User: The target is a glutaredoxin-like protein from Sauria, possibly a single domain, and the binder is a nanobody.

Target: MTENRTMIFCFLSRTVQLASASSLLGRLLCSASTNKPVLTLFTKVKKPCPLCDEAKEALEPYKRRFILQEVDITLPENSAWYHKYKYDIPVFHLNGRFLMKHQVDIQKFEDQLTKLEMHNDGNH

Starting nanobody: QVQLQESGGGLVQPGGSLRLSCAASGTTISGRSMGWYRQAPGKERELVASISSRGRIYYAESVEGRFTISRDNVKNTLYLQMNSLKPEDTAMYYCRDVDTSSWGQGTQVTVSS

The predicted pose of the binder on its target:
């Protein structure tokens, strides 16, 4: 695992506002404070990935409800992800947790988005 | 434990046809994402065709119109019908249960005159 492990806080409170926007963890924490989940797409950039393109197209109607974060598994710093996912791309994590792979399951994705949105609305 | 066994490979002339079979045991293939991959000498293993849990089908551009993926839920078997075969289709072909990341042993397809 080659992820950056910098401790990151992104609070609405004025007392702690440390965040590394370049780390996967930092983006997840900042997304939580903005009420948008982070959808991480593990993909290949230098080689064609038509399933990845189809997946992005299928997710286009939902793009304002999440933050897309692309991870190129072919980069040297992502070699652990390459080993784990190279035959399964596209692979999606939602807020850092595995969601779906290979082909998008729109119903599953929409259900998870709705659950996250209902939880945030219930904070009132 | 999922086990996958491919068969149907062989030597065929350009323009010929083969039908690959992948018999599954230890699970049912109904409602699972399944795929056919291939690996030519000196190349990485690549996706050729897949069928999702809901029946959505994908083909690599190099085989679209020539290859057909299907499954028989009664026989618990995944198929790849390969028509109009070309020398560049020569490879070891693998069945994969995408949900469990399980592989079969592979079956060799050789297209040459």

Where is the site?

Advisor: It spans the target's helical P50, L51 and E54, loop residues Y87 and D88, and the stretch from K101 to Q103. Numbering is sequential along each chain, not an antibody scheme. All structures and binding effects here are computed estimates that only experiments could confirm. Each step mutates the incumbent, the best nanobody so far.

User: What does S50H/V98I/D99N do?

Advisor: The binder's S50 hydrogen-bonds to target Q103, V98 rests against target H102 and bonds to K101 through its backbone, and D99 grazes K101. Computed binding goes down sharply. No reliable pose emerges; the larger side chains may crowd the interface.

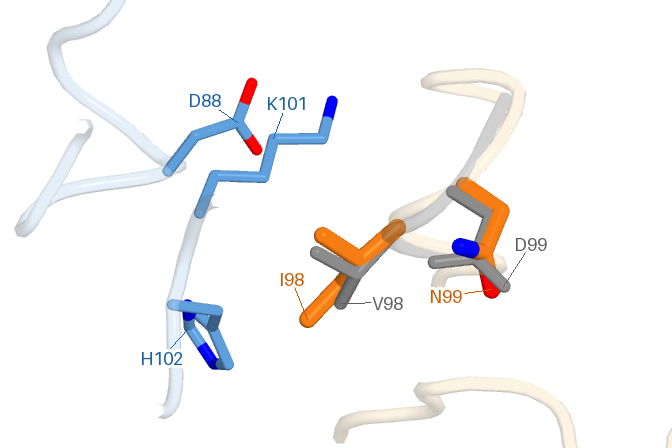
V98I and D99N overlaid on the earlier pose near D88, K101 and H102, with old side chains gray, new ones orange and target residues blue. Dashes in these pictures mark polar contacts in a single prediction; the text goes by what most predictions agree on, which may be fewer bonds.

User: And S50G/I57T/R96Y?

Advisor: S50 bonds to target Q103, I57 brushes it, and R96 forms a salt bridge with target D88. The predicted loss is large, and placement is uncertain. Tyrosine cannot replace that charge pair, which may contribute.

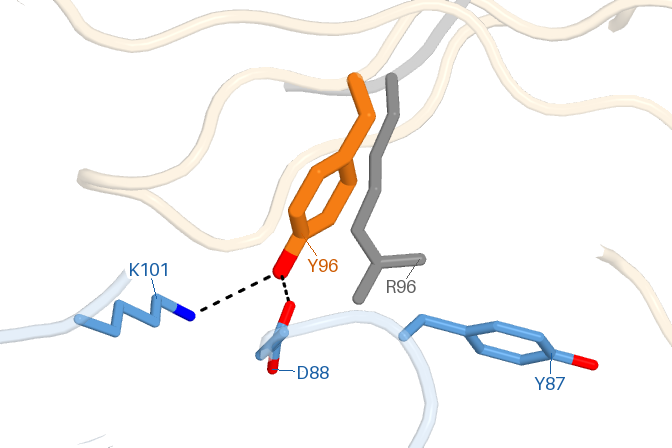
R96Y beside target Y87, D88 and K101.

User: What about S52G/R56K/R96E?

Advisor: S52 and R56 contact target Q103, while R56 and R96 pair with the acidic E54 and D88. Predicted affinity decreases steeply, without a dependable pose. Glutamate at 96 could repel D88.

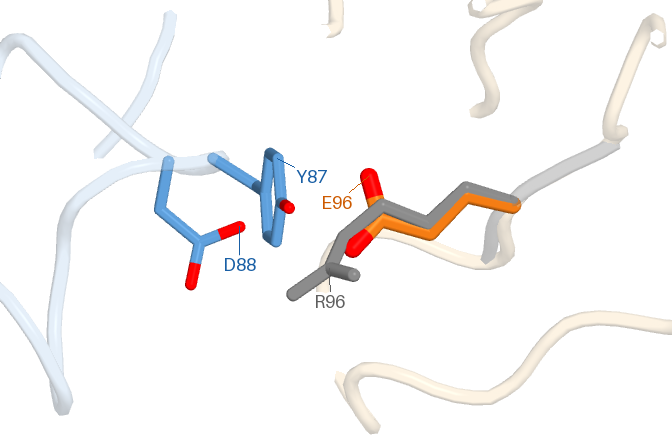
R96E overlaid near target Y87 and D88.

User: How does R96I/V98S fare?

Advisor: R96 pairs with target D88, and V98 meets K101 and H102. A large predicted loss follows. The geometry is unresolved, but the salt bridge is again a plausible casualty.

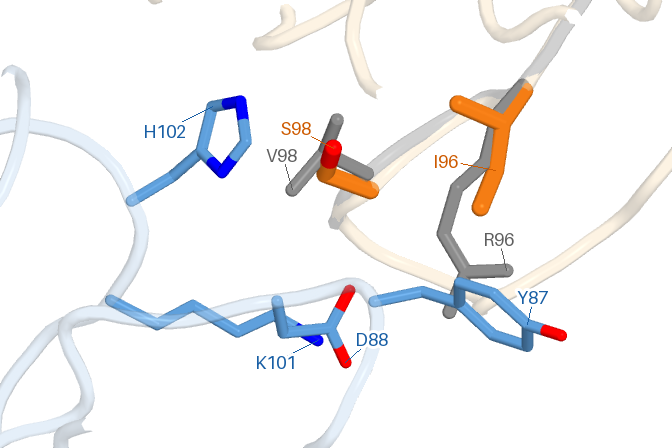
V98S and R96I overlaid near target Y87, D88, K101 and H102.

User: And S50R/Y58G/D99Q?

Advisor: S50 bonds to target Q103, Y58 lies against P50 and L51, and D99 skims K101. Computed binding goes far down, with no trustworthy arrangement. Glycine presumably strips away nonpolar packing, and arginine may not fit.

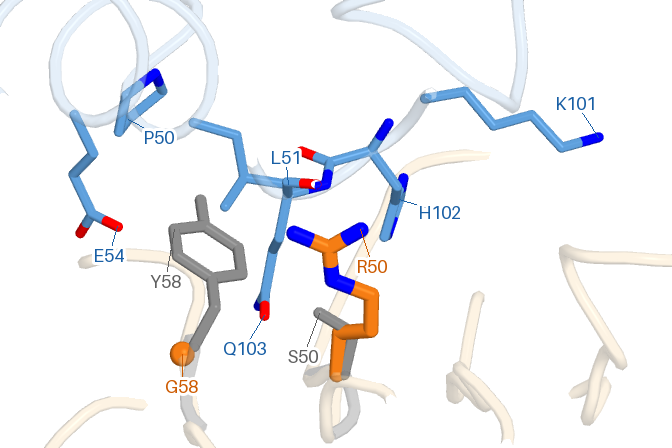
S50R and Y58G overlaid near target P50, L51, E54 and K101 to Q103.

User: What happens with Y58W/V98L?

Advisor: Y58 covers target P50 and L51, while V98 adjoins K101 and H102. Predicted affinity decreases greatly and the pose is doubtful. Both replacements are larger, so shape may matter more than hydrophobicity.

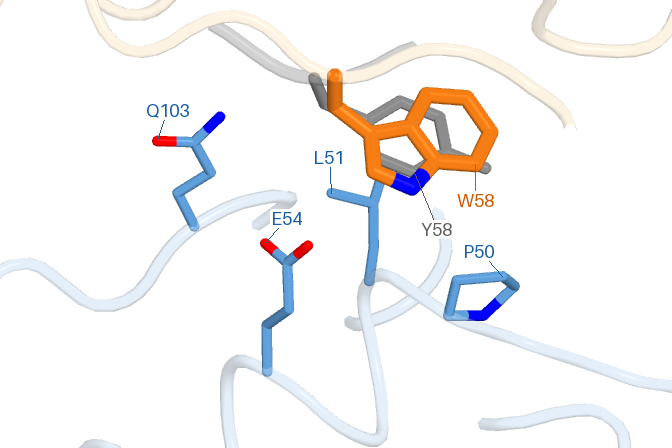
Y58W beside target P50, L51, E54 and Q103.

User: What about S52Y/V98S?

Advisor: S52 hydrogen-bonds to target Q103, and V98 contacts K101 and H102. This is a predicted gain, and it becomes the incumbent. In a shifted pose, Y52 packs against target L51 and H102, while S98 keeps the backbone bond and adds hydrogen bonds to D88 and K101. The binder's R54, R56 and R96 gain packing on Q103, L51 and Y87, respectively, though Y58 leaves L51 and S101 loses its bond to K101. A ring on the nonpolar patch and a hydroxyl among charges may both help. V98S fared badly alongside R96I, so context seems to matter.

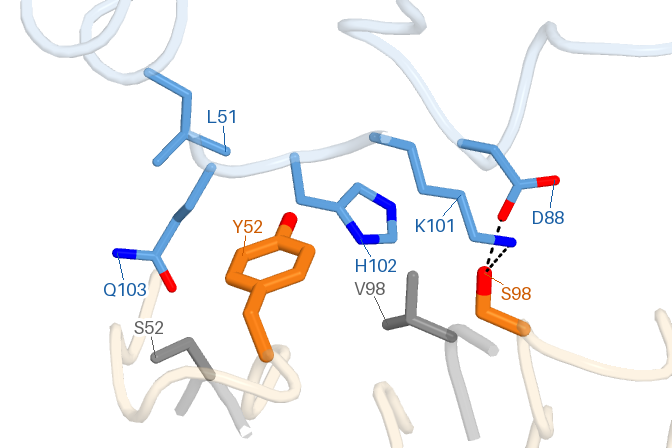
V98S and S52Y beside target L51, D88 and K101 to Q103.

User: How about Y52N/S98R?

Advisor: Y52 sits against target L51 and H102; S98 bonds to D88 and K101. Computed binding goes down heavily, and no pose is convincing. Asparagine offers less packing surface, and arginine may clash with K101.

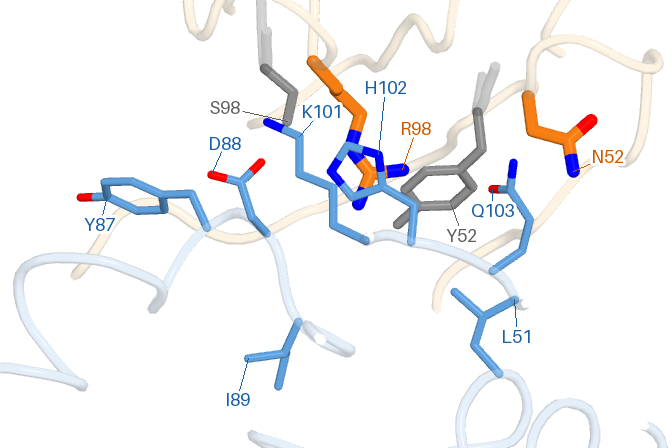
S98R and Y52N beside target L51, Y87 to I89 and K101 to Q103.

User: And Y52S/S98W/S101N?

Advisor: Y52 and S98 hold those same contacts, and binder S101 lightly touches target D88. The result is a large predicted loss with uncertain docking. The starting design accommodates S52, so tryptophan's bulk is a likelier suspect.

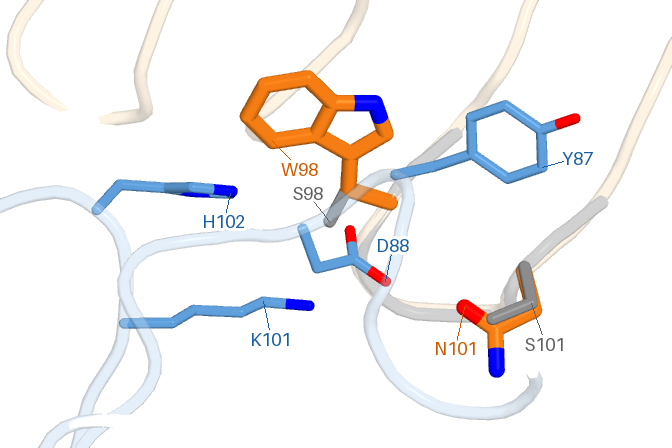
S98W and S101N overlaid near target Y87, D88, K101 and H102.

User: What does Y52W/R54S/D99A do?

Advisor: Y52 meets target L51 and H102, R54 lies along Q103 and salt-bridges D105, and D99 grazes K101. Predicted affinity decreases sharply, leaving placement unclear. An oversized ring or the missing charge could be responsible.

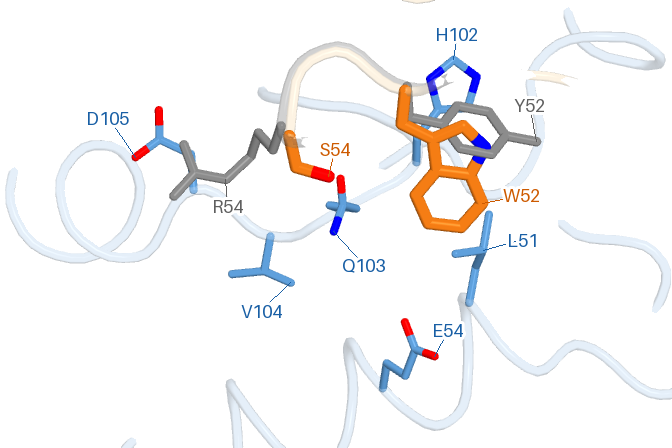
Y52W and R54S overlaid near target L51, E54 and H102 to D105.

User: And Y52R/G55S?

Advisor: Y52 leans on target L51 and H102, and G55 brushes Q103. Computed binding goes down. The pose shifts: R52 lies against Q103 and salt-bridges D105, while S55 has no lasting contact. The binder gains contacts through L47, S50 and Y58 but loses some through R54, R56 and S98. The new charge pair apparently does not repay that rearrangement.

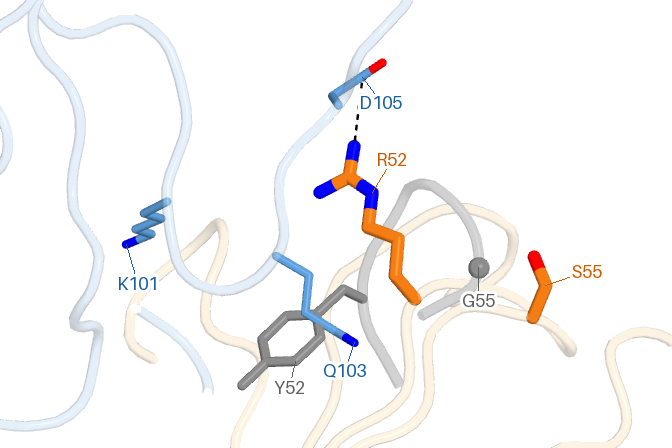
Y52R and G55S near target K101, Q103 and D105, with the old binder overlaid on the new pose.

User: How does Y52M/R96F/S98N fare?

Advisor: Y52 contacts target L51 and H102, R96 contacts Y87 and D88, and S98 bonds to D88 and K101. The predicted loss is severe, with no credible pose. Disturbing the packing and polar anchors together may be too much.

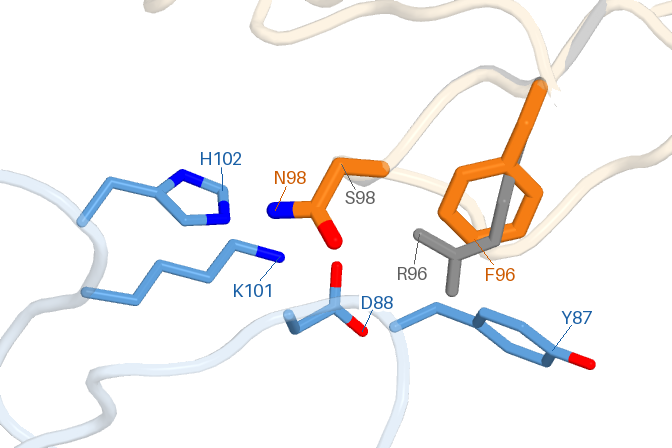
S98N and R96F overlaid near target Y87, D88, K101 and H102.

User: What about G55R/S101V?

Advisor: G55 and S101 only skim the target's Q103 and D88, respectively. Predicted affinity decreases. Neither replacement makes a steady contact, and S98 loses a hydrogen bond to target K101, suggesting an indirect effect.

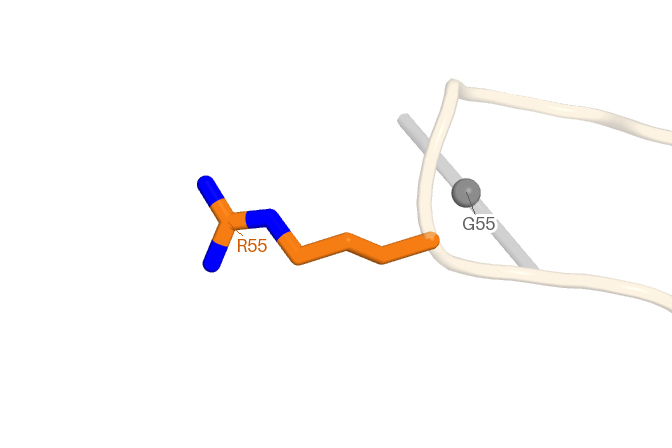
G55R, with no target residue close enough to draw.

User: And S98H/D99Y?

Advisor: S98 bonds to target D88 and K101, and D99 grazes K101. Computed binding goes down steeply. The pose is unreliable, but rings may overfill a space that suits serine.

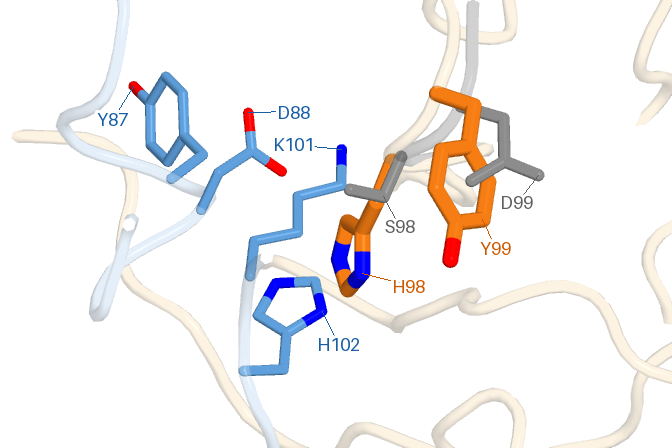
S98H and D99Y overlaid near target Y87, D88, K101 and H102.

User: What happens with R54N/G55Y/R96W?

Advisor: R54 and R96 salt-bridge target D105 and D88, while G55 brushes Q103. There is a large predicted loss and no settled geometry, plausibly because both charge pairs are removed.

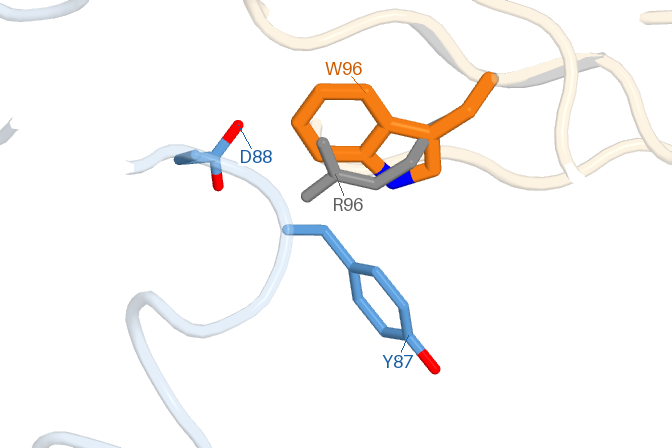
R96W overlaid near target Y87 and D88.

User: And G31S/S53N?

Advisor: Neither G31 nor S53 steadily touches the target. Predicted affinity increases, making this the incumbent. N53 rests against target Q103 and hydrogen-bonds to its backbone, while S31 stays out of contact. The binder's S33 gains packing on H102, Y52 reaches Q103, and R54 bonds to Q103 through its backbone, although E44 loses its bond to target Y82. Asparagine's longer reach probably helps, but the mutations are not separated.

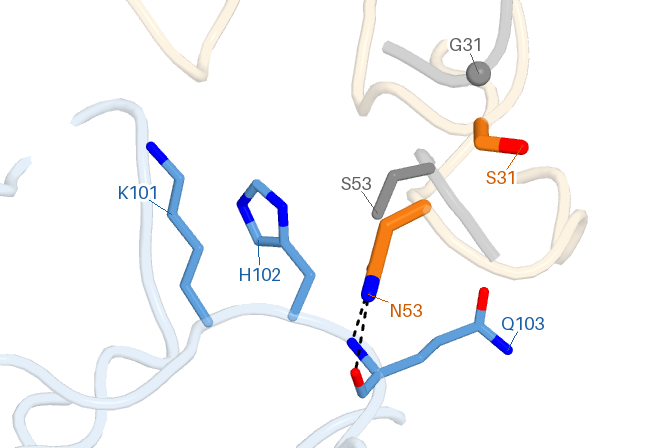
S53N and G31S beside target K101, H102 and Q103.

User: How about G55M/R56N/S98D?

Advisor: The backbones of G55 and R56 now bond to target Q103, R56 salt-bridges E54, and S98 bonds to D88 and K101. Computed binding goes far down, with placement in doubt. Asparagine forfeits the salt bridge, and aspartate may repel D88.

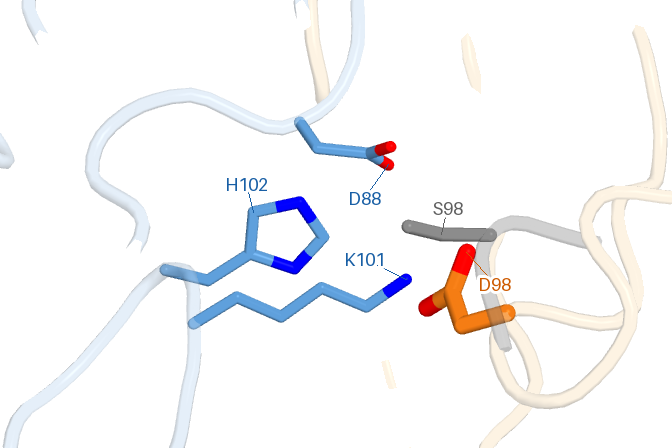
S98D beside target D88, K101 and H102.

User: What does S30R/R54K/S101M do?

Advisor: S30 has no steady partner, R54 packs against target Q103 and bonds to it through its backbone, and S101 grazes D88. A predicted gain makes this the incumbent. K54 keeps the Q103 contacts and adds a hydrogen bond to the backbone of target V104, a possible source of the gain. R30 has no lasting contact, and M101 only skims target K84, Y85, D88 and K101. S98 loses a bond to K101, as it does with G55R/S101V, so that loss need not be decisive.

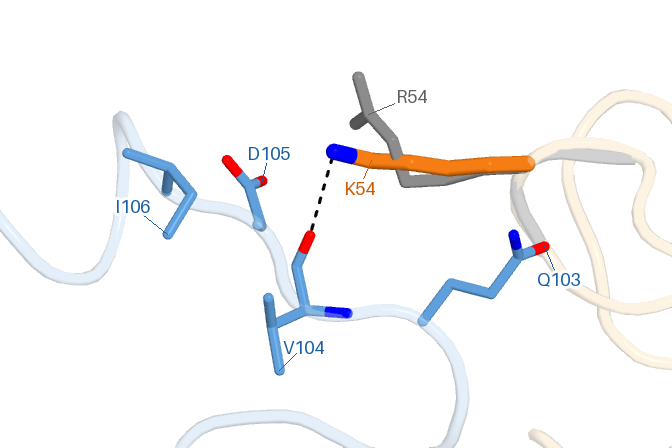
R54K beside target Q103, V104, D105 and I106.

User: And Y52S/S98Y?

Advisor: Y52 packs against target L51, H102 and Q103; S98 bonds to D88 and, through its backbone, K101. Predicted affinity decreases greatly, without a reliable pose. The swap probably removes useful packing at 52 and crowds 98.

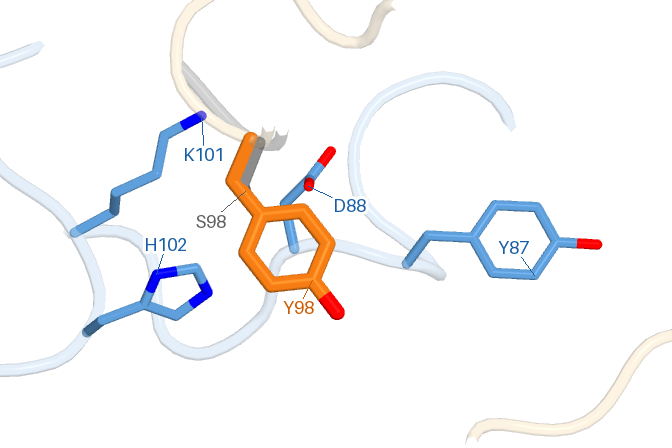
S98Y overlaid near target Y87, D88, K101 and H102.

User: Which design comes out best?

Advisor: The one carrying S30R/G31S/S52Y/S53N/R54K/V98S/S101M, with a confidently modelled interface and a large predicted gain over the start.

Final nanobody: QVQLQESGGGLVQPGGSLRLSCAASGTTIRSRSMGWYRQAPGKERELVASIYNKGRIYYAESVEGRFTISRDNVKNTLYLQMNSLKPEDTAMYYCRDSDTMSWGQGTQVTVSS

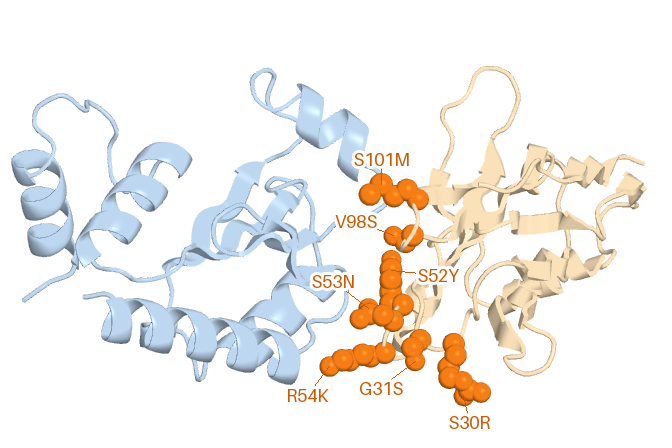
The final complex, with target pale blue, binder pale orange and mutated side chains as orange spheres.

User: What does this target want from a binder?

Advisor: The predictions favor a CDR2 that wraps target Q103: tyrosine at 52, also covering L51 and H102, asparagine at 53 and lysine at 54 bonding to the target's backbone, glycine at 55, and arginine at 56 pairing with E54. In CDR3, they favor arginine at 96 against D88 and a small hydroxyl at 98, bonding to D88 while its backbone holds K101. The binder's S33 meets target H102, and its framework Y37 and W103 pack against target Y87.

They disfavor replacing R96 or G55, putting bulk or charge at 98, and giving up Y52. Because every step combines mutations, these preferences for individual positions remain inferences.